The target was a bacterial ketosteroid isomerase.

Target sequence: MSKSLVELAKEYSGAWAAHDPDAIAAMHTDDSVFELHDVGAPATGRAAVRDLIAILLTAVPDLRFELKRAHFGAEHFVTEYVMSGTAEGKPFAIAGADVFTMRDGLVGRKDSYLDWLAYQRQVGVDPVATFKALGR

Starting minibinder sequence: SYEEFFDEDFPDDEKKEKIGKEIYEILEKNPNAIKEILKKFAGSLSLLELIYVIQEYFQLKRREAQ

Predicted complex (target, then binder):
């Protein structure tokens, strides 16, 4: 019996929780695409997917995901979550959603949509706040 | 736009383009320097910009290895 998408989603989440780029990439097809929307170019191919994951996990060593909802179709699923971690010495927690397009029990395409505006407000420099602090 | 984003290795900021070239040179000498780069340029580029530049380096190296 092949694994259900629910089982695959749980395994995929577990690989991310283990911070194991090789384990995560092994669940992608060899021609997989991982697009982190509003950030760079899509990663195309398992090797590029693995590299992007490794960069992300290196940049945010305490990266974690709290699942809020999941929706399952025949050949795709969607997760809604809060992504959290520490960047530039500041904690962040932002809403996100992933769309997984599955092929033969592996991730053929992953599209991640995150609230990068919330991220920037939590860890970035706010130009308006800077001007107010200078007495403007 | 999407096309403007992919037409350049770096945003339209001369200082950020110079930093991107500097990151490239660091990675050429030590491909394992990701953490060093993230620390060194944290105040100069956003985390998302740093992820993009580092990702572009490795994608270029894979194309050259083909």
């Amino acid at each position: 019996m092949s694994k259900s998408l629910v089982e695959l989603a749980k395994e995929y989440s577990g690989a991310w929780a283990a911070h194991d780029p090789d384990a995560i990439a092994a669940m992608h097809t060899d021609d997989s695409v991982f697009e982190l929307h509003d950030v760079g170019a899509p990663a195309t191919g398992r090797a590029a997917v693995r590299d992007l994951i490794a960069i992300l996990l290196t940049a945010v060593p305490d990266l974690r995901f709290e699942l809020k909802r999941a929706h399952f179709g025949a050949e795709h699923f969607v997760t809604e979550y809060v992504m959290s971690g520490t960047a530039e010495g500041k904690p962040f927690a932002i809403a996100g959603a992933d769309v997984f397009t599955m092929r033969d029990g592996l991730v053929g395409r992953k599209d991640s949509y995150l609230d990068w505006l919330a991220y920037q407000r939590q860890v970035g420099v706010d130009p308006v706040a800077t001007f107010k602090a200078l007495g403007r | 736009s999407y096309e403007e984003f992919f037409d350049e290795d770096f945003p339209d900021d001369e200082k950020k383009e110079k930093i991107g070239k500097e990151i490239y040179e660091i990675l050429e000498k030590n491909p394992n320097a990701i953490k060093e780069i993230l620390k060194k340029f944290a105040g100069s580029l956003s985390l998302l910009e740093l992820i993009y530049v580092i990702q572009e380096y490795f994608q270029l190296k894979r194309r050259e290895a083909q």

All structures and binding outcomes here were predicted by computer, not measured.

The first variant carried p.Arg62Gln, in helix 4 of the binder. Arg62 had rested against target Ala47 and Ala48 and formed a salt bridge with target Asp51. With this edit, predicted binding came out weaker than for the starting design, which remained the current lead. The variant could not be placed reliably on the target, but losing the positive charge beside Asp51 was a plausible cause.

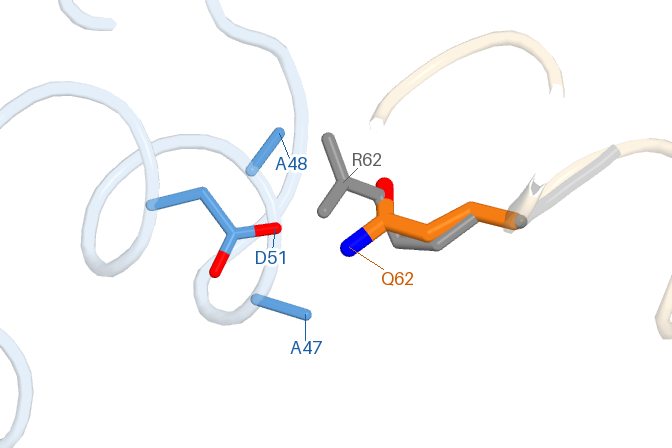
The p.Arg62Gln variant is laid onto the earlier pose, with the old side chain gray, the new one orange and target Ala47, Ala48 and Asp51 blue. Each close-up shows one of several predicted models, with close polar atoms joined by dashes; a bond that most other predictions lack is treated as absent in the text.

One turn back along the helix, p.Phe58Arg replaced a ring that only grazed target Asp51 and Ile55. The edit was likely a setback and was dropped. No dependable binding geometry emerged, and such light contacts did not explain the loss.

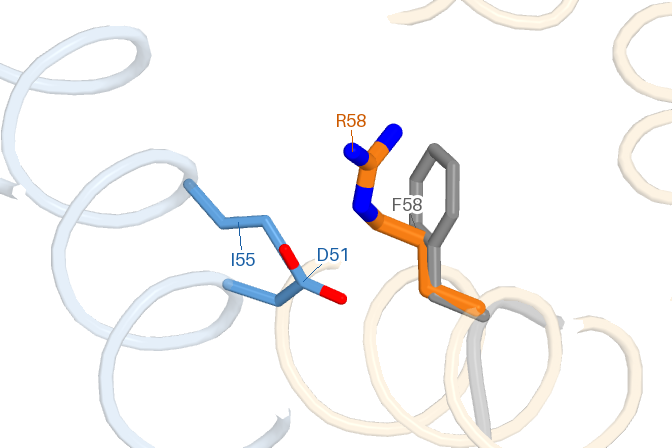
The p.Phe58Arg variant is overlaid on the earlier pose beside target Asp51 and Ile55.

Also in helix 4, p.Ile51Gly removed a side chain that lay against target Ile55 and Leu56. With it, the binder was predicted to hold the target far less firmly, so Ile51 stayed. The pose was uncertain; glycine probably left this hydrophobic patch uncovered and may have loosened the helix.

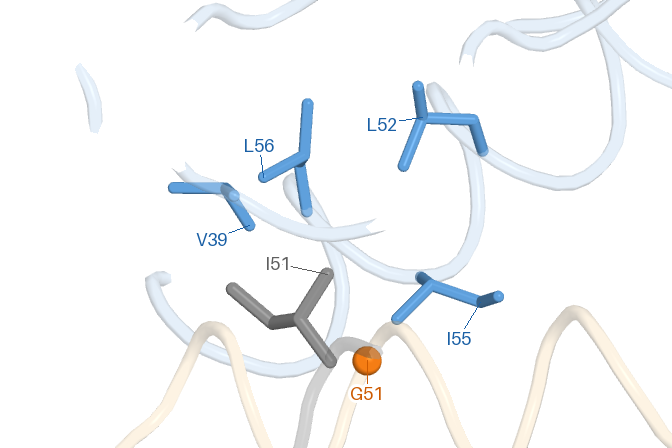
The p.Ile51Gly variant is superimposed on the earlier pose near target Val39, Leu52, Ile55 and Leu56.

In helix 3, p.Leu38Phe changed a residue that touched target Thr58 and Ala59. Its effect was to raise predicted affinity greatly, and the variant became the current lead. Phe38 contacted only Ala59, and binder Arg62 lost its contact with target Ala48. The contacts did not account for the gain, though a broad, rigid ring may have fitted the target helix better.

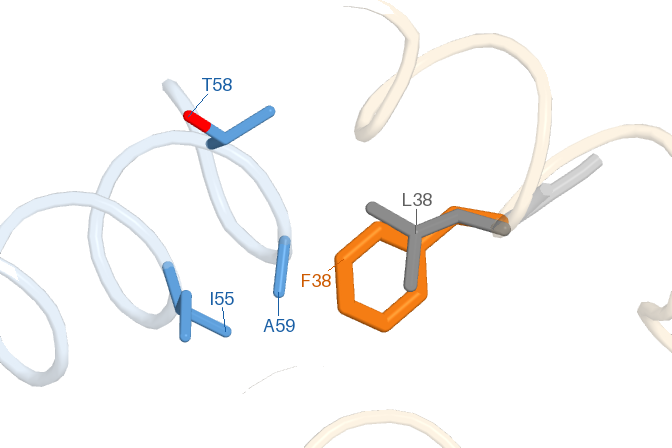
The p.Leu38Phe edit is shown with target Ile55, Thr58 and Ala59.

The edit p.Phe38Tyr added a hydroxyl to that ring, which sat on target Ala59. When it was introduced into the current lead, modelled binding weakened, and Phe38 was kept. Tyr38 touched target Thr58 and Ala59 and hydrogen-bonded to the backbone of target Ile55. That bond perhaps failed to repay the cost of stripping water from the hydroxyl.

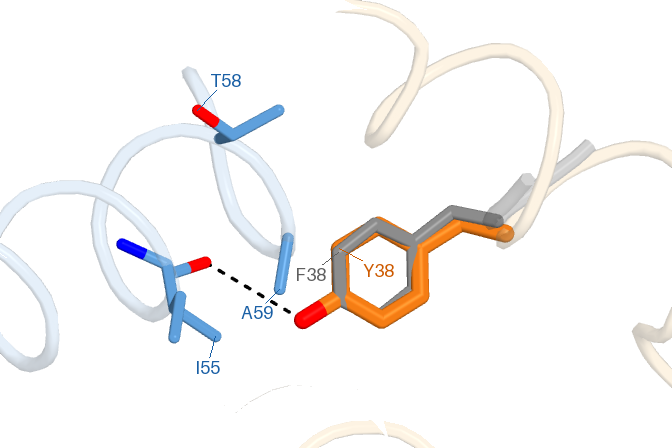
The p.Phe38Tyr edit appears beside target Ile55, Thr58 and Ala59.

Nearby in helix 3, p.Ile34Tyr replaced a residue that leaned on target Thr58. Computed binding came out far weaker than for the current lead, so the edit was set aside. Tyr34 reached target Ala54, Ile55 and Thr58, and binder Arg62 regained target Ala48. The wider contact left the loss unexplained, although the bulky ring may have crowded its neighbours.

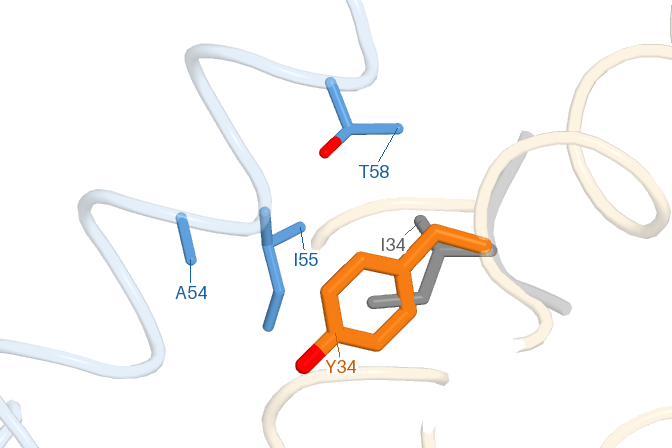
The p.Ile34Tyr edit is drawn with target Ala54, Ile55 and Thr58.

In helix 4, p.Ile54Trp enlarged a side chain that met target Ile55. This was likely a large setback, and Ile54 was retained. The variant had no trustworthy pose; tryptophan may have been too big for the space against the target helix.

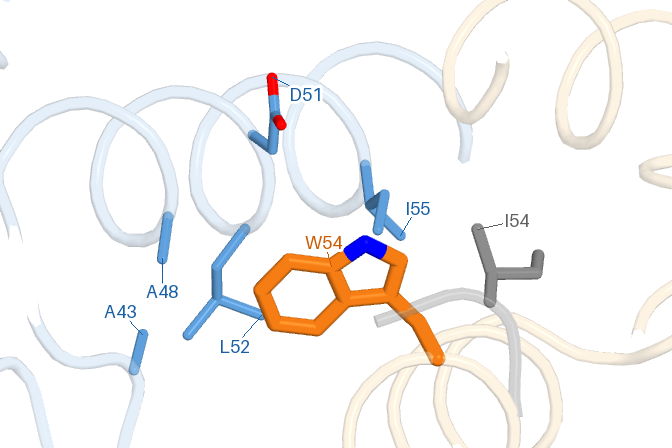
The p.Ile54Trp edit is shown among target Ala43, Ala48, Asp51, Leu52 and Ile55.

The edit p.Phe38Ala cut the side chain resting on target Ala59 down to a methyl group. The binder was then expected to hold the target much less firmly, and the current lead stood. Its placement was unresolved, but the series at this position suggested a need for a large, wholly nonpolar side chain.

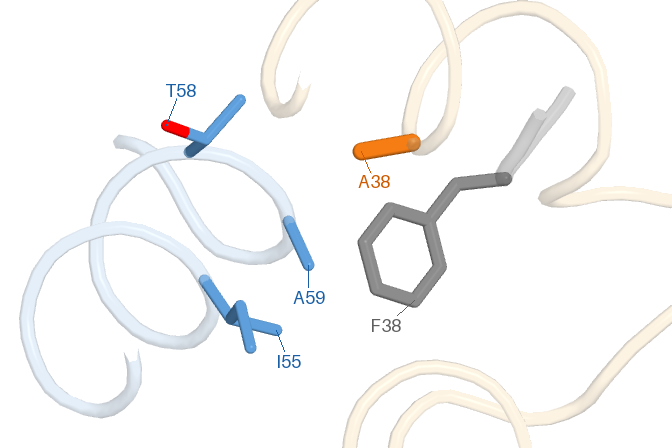
The p.Phe38Ala edit appears with target Ile55, Thr58 and Ala59.

Near the start of helix 4, p.Leu47Phe altered a residue that touched target Tyr119 and hydrogen-bonded through its backbone to target Glu88. The edit lowered predicted affinity and was not kept. Phe47 contacted target Ala59, Val60 and Tyr119 but lacked the Glu88 bond. Binder Ile51 also lost target Leu56, and binder Gln59 lost its hydrogen bond to the backbone of target Pro42. Accommodating the ring seemed to disturb the wider interface.

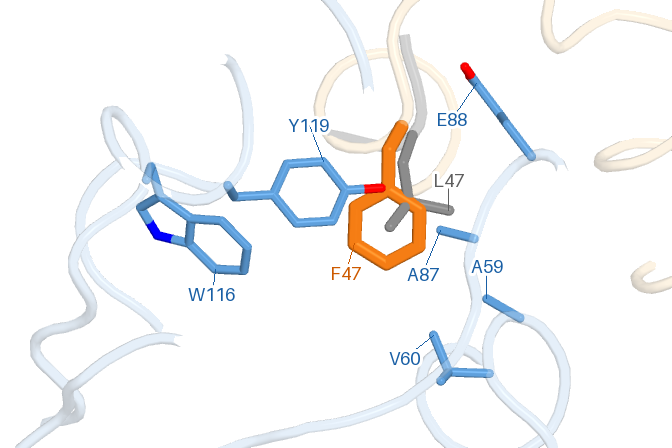
The p.Leu47Phe edit is drawn among target Ala59, Val60, Glu88 and Tyr119.

The edit p.Ile51Leu swapped in an isomer where isoleucine nestled against target Val39, Ile55 and Leu56. When it entered the current lead, predicted binding weakened sharply, so Ile51 remained. No reliable pose was found. Since the two residues share size and hydrophobicity, the site probably depended on isoleucine's branching close to the backbone.

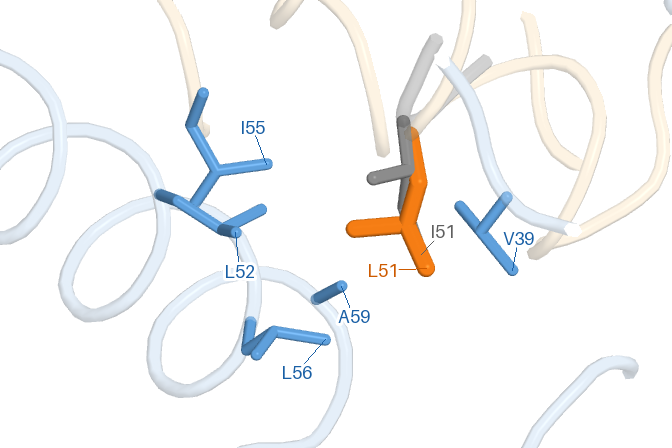
The p.Ile51Leu edit is shown with target Val39, Leu52, Ile55, Leu56 and Ala59.

The edit p.Phe58Asp put an acid where the ring brushed target Asp51 and Ile55. Modelled binding came out far weaker than for the current lead, and the variant was discarded. Its geometry was uncertain. Both charges had now fared poorly here, suggesting a preference for a nonpolar residue, with repulsion from Asp51 perhaps adding to aspartate's penalty.

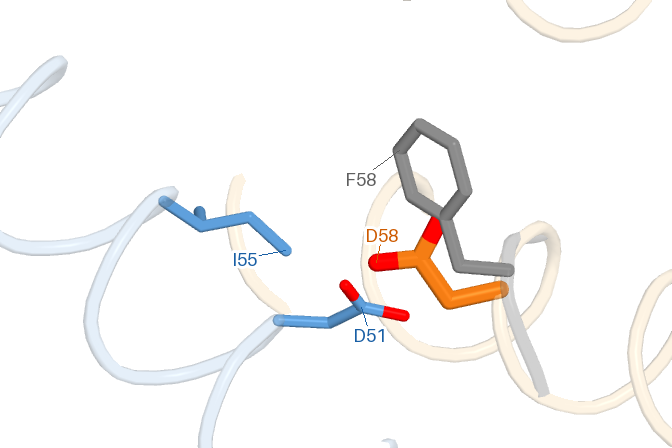
The p.Phe58Asp variant is laid onto the earlier pose near target Asp51 and Ile55.

The edit p.Arg62Val replaced the arginine that touched target Ala47 and paired with target Asp51. It was likely a major setback and went no further. Val62 scarcely reached Asp51, the binder shifted, and its Phe58 settled against that aspartate. As with glutamine, the missing salt bridge was the probable cause.

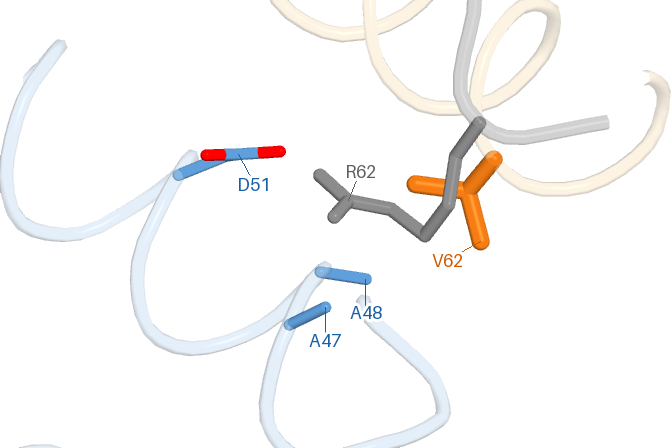
The p.Arg62Val edit appears beside target Ala47, Ala48 and Asp51.

The edit p.Ile51Glu brought a charge to the position contacting target Val39, Ile55 and Leu56. The binder was predicted to grip the target far less firmly, and the current lead was unchanged. Although the pose was unclear, a carboxylate presumably suited neither the shape nor the oily character of this patch.

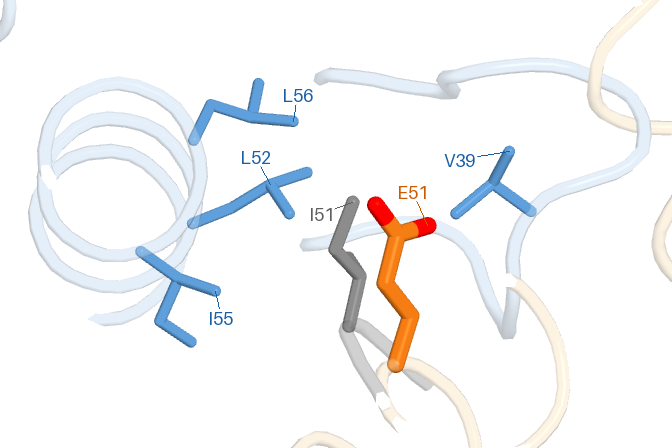
The p.Ile51Glu variant is overlaid on the earlier pose with target Val39, Leu52, Ile55 and Leu56.

The edit p.Leu47Thr placed a small polar residue where leucine touched target Tyr119 and made a backbone hydrogen bond to target Glu88. It raised computed affinity and joined p.Leu38Phe in the current lead. Thr47 gave up Tyr119 but kept the backbone bond and added a side-chain bond to Glu88, which probably anchored the helix to that target loop. Binder Ser46, Leu48 and Glu49 gained contacts with target Val125, Pro127 and Thr130, respectively, while binder Ile51 lost target Val39.

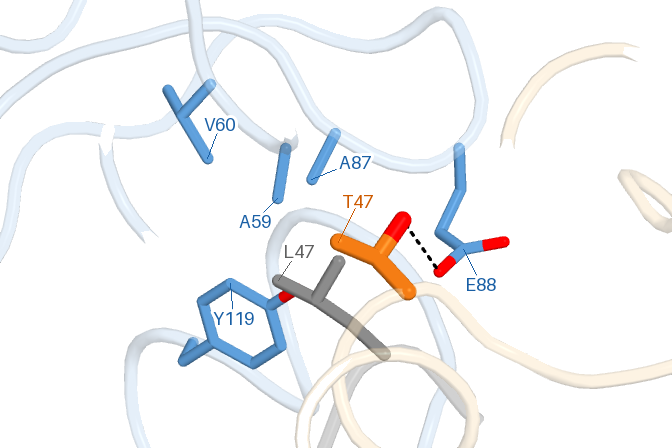
The p.Leu47Thr edit is shown with target Ala59, Val60, Ala87, Glu88 and Tyr119.

In a binder loop, p.Asp9Phe replaced an acid that formed a salt bridge with target Arg136. When it was introduced, predicted binding was left essentially unchanged, and Asp9 stayed. Phe9 only skimmed target Ala133 and Leu134, suggesting that neither the bridge nor the ring contributed much.

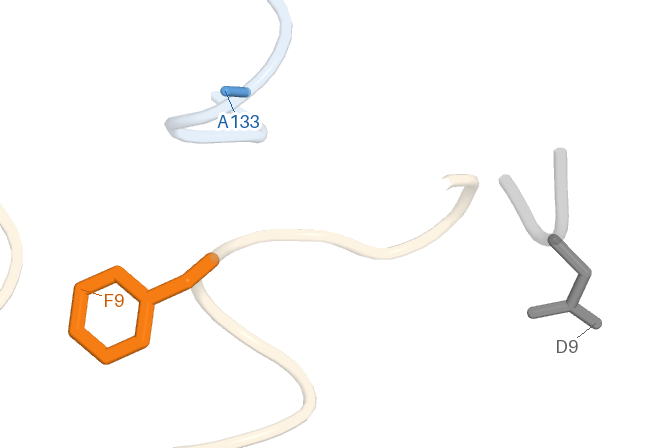
The p.Asp9Phe edit is drawn near target Ala133, with the old binder laid onto the new pose.

Back in helix 4, p.Tyr52Val shortened a side chain that lay on target Gly40, Phe131 and Leu134. Predicted binding came out stronger than for the current lead, and the edit was carried forward. Val52 contacted target Val39 and Gly40, and the pose shifted. Binder Arg62 gained a hydrogen bond to the backbone of target Ala47, while binder Leu48 and Glu49 released target Pro127 and Thr130. The smaller residue may have let the helix seat better against the target loop.

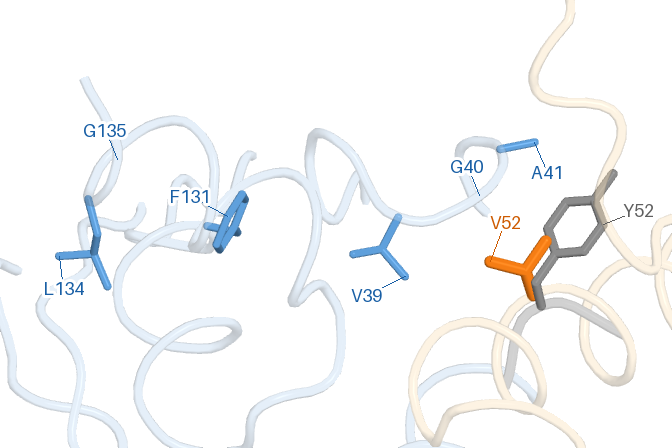
The p.Tyr52Val edit appears with target Val39, Gly40, Phe131 and Leu134.

The best design combined p.Leu38Phe, p.Leu47Thr and p.Tyr52Val. It had a confidently modelled interface and was predicted to bind far better than the starting design.

Final sequence: SYEEFFDEDFPDDEKKEKIGKEIYEILEKNPNAIKEIFKKFAGSLSTLELIVVIQEYFQLKRREAQ

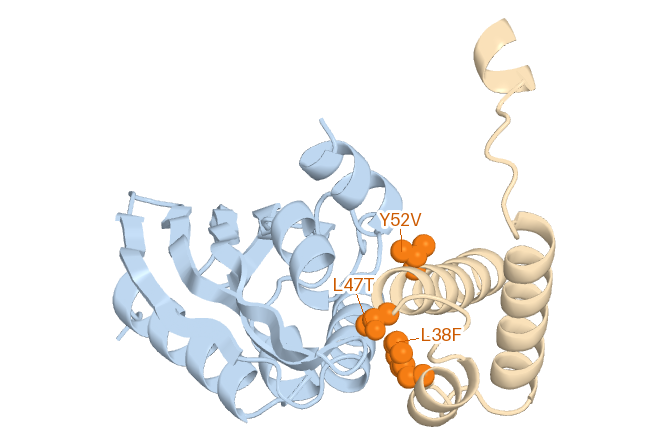
The whole final complex is shown with the target pale blue, the binder pale orange and the side chains that differ from the start as orange spheres.

The predictions favored a binder that covered the target helix around Ile55, Leu56, Thr58 and Ala59 with closely fitting nonpolar side chains: phenylalanine at binder position 38 and isoleucine at 34, 51 and 54, with Phe58 alongside. Near the target's loops they favored compact residues, threonine at 47 to bond with target Glu88 and valine at 52 against target Val39 and Gly40. Position 62 did best as arginine, paired with target Asp51. Binder Leu48 also touched target Trp116 and Tyr119, and binder Gln55 and Gln59 bonded to the backbone of target Ala41 and Pro42, though these positions were never varied.

The predictions disfavored aromatic bulk at binder positions 34, 47, 52 and 54, charge at 51 or 58, a tiny or hydroxyl-bearing side chain at 38, and loss of the positive charge at 62. At position 51, they argued against even the modest step from isoleucine to leucine.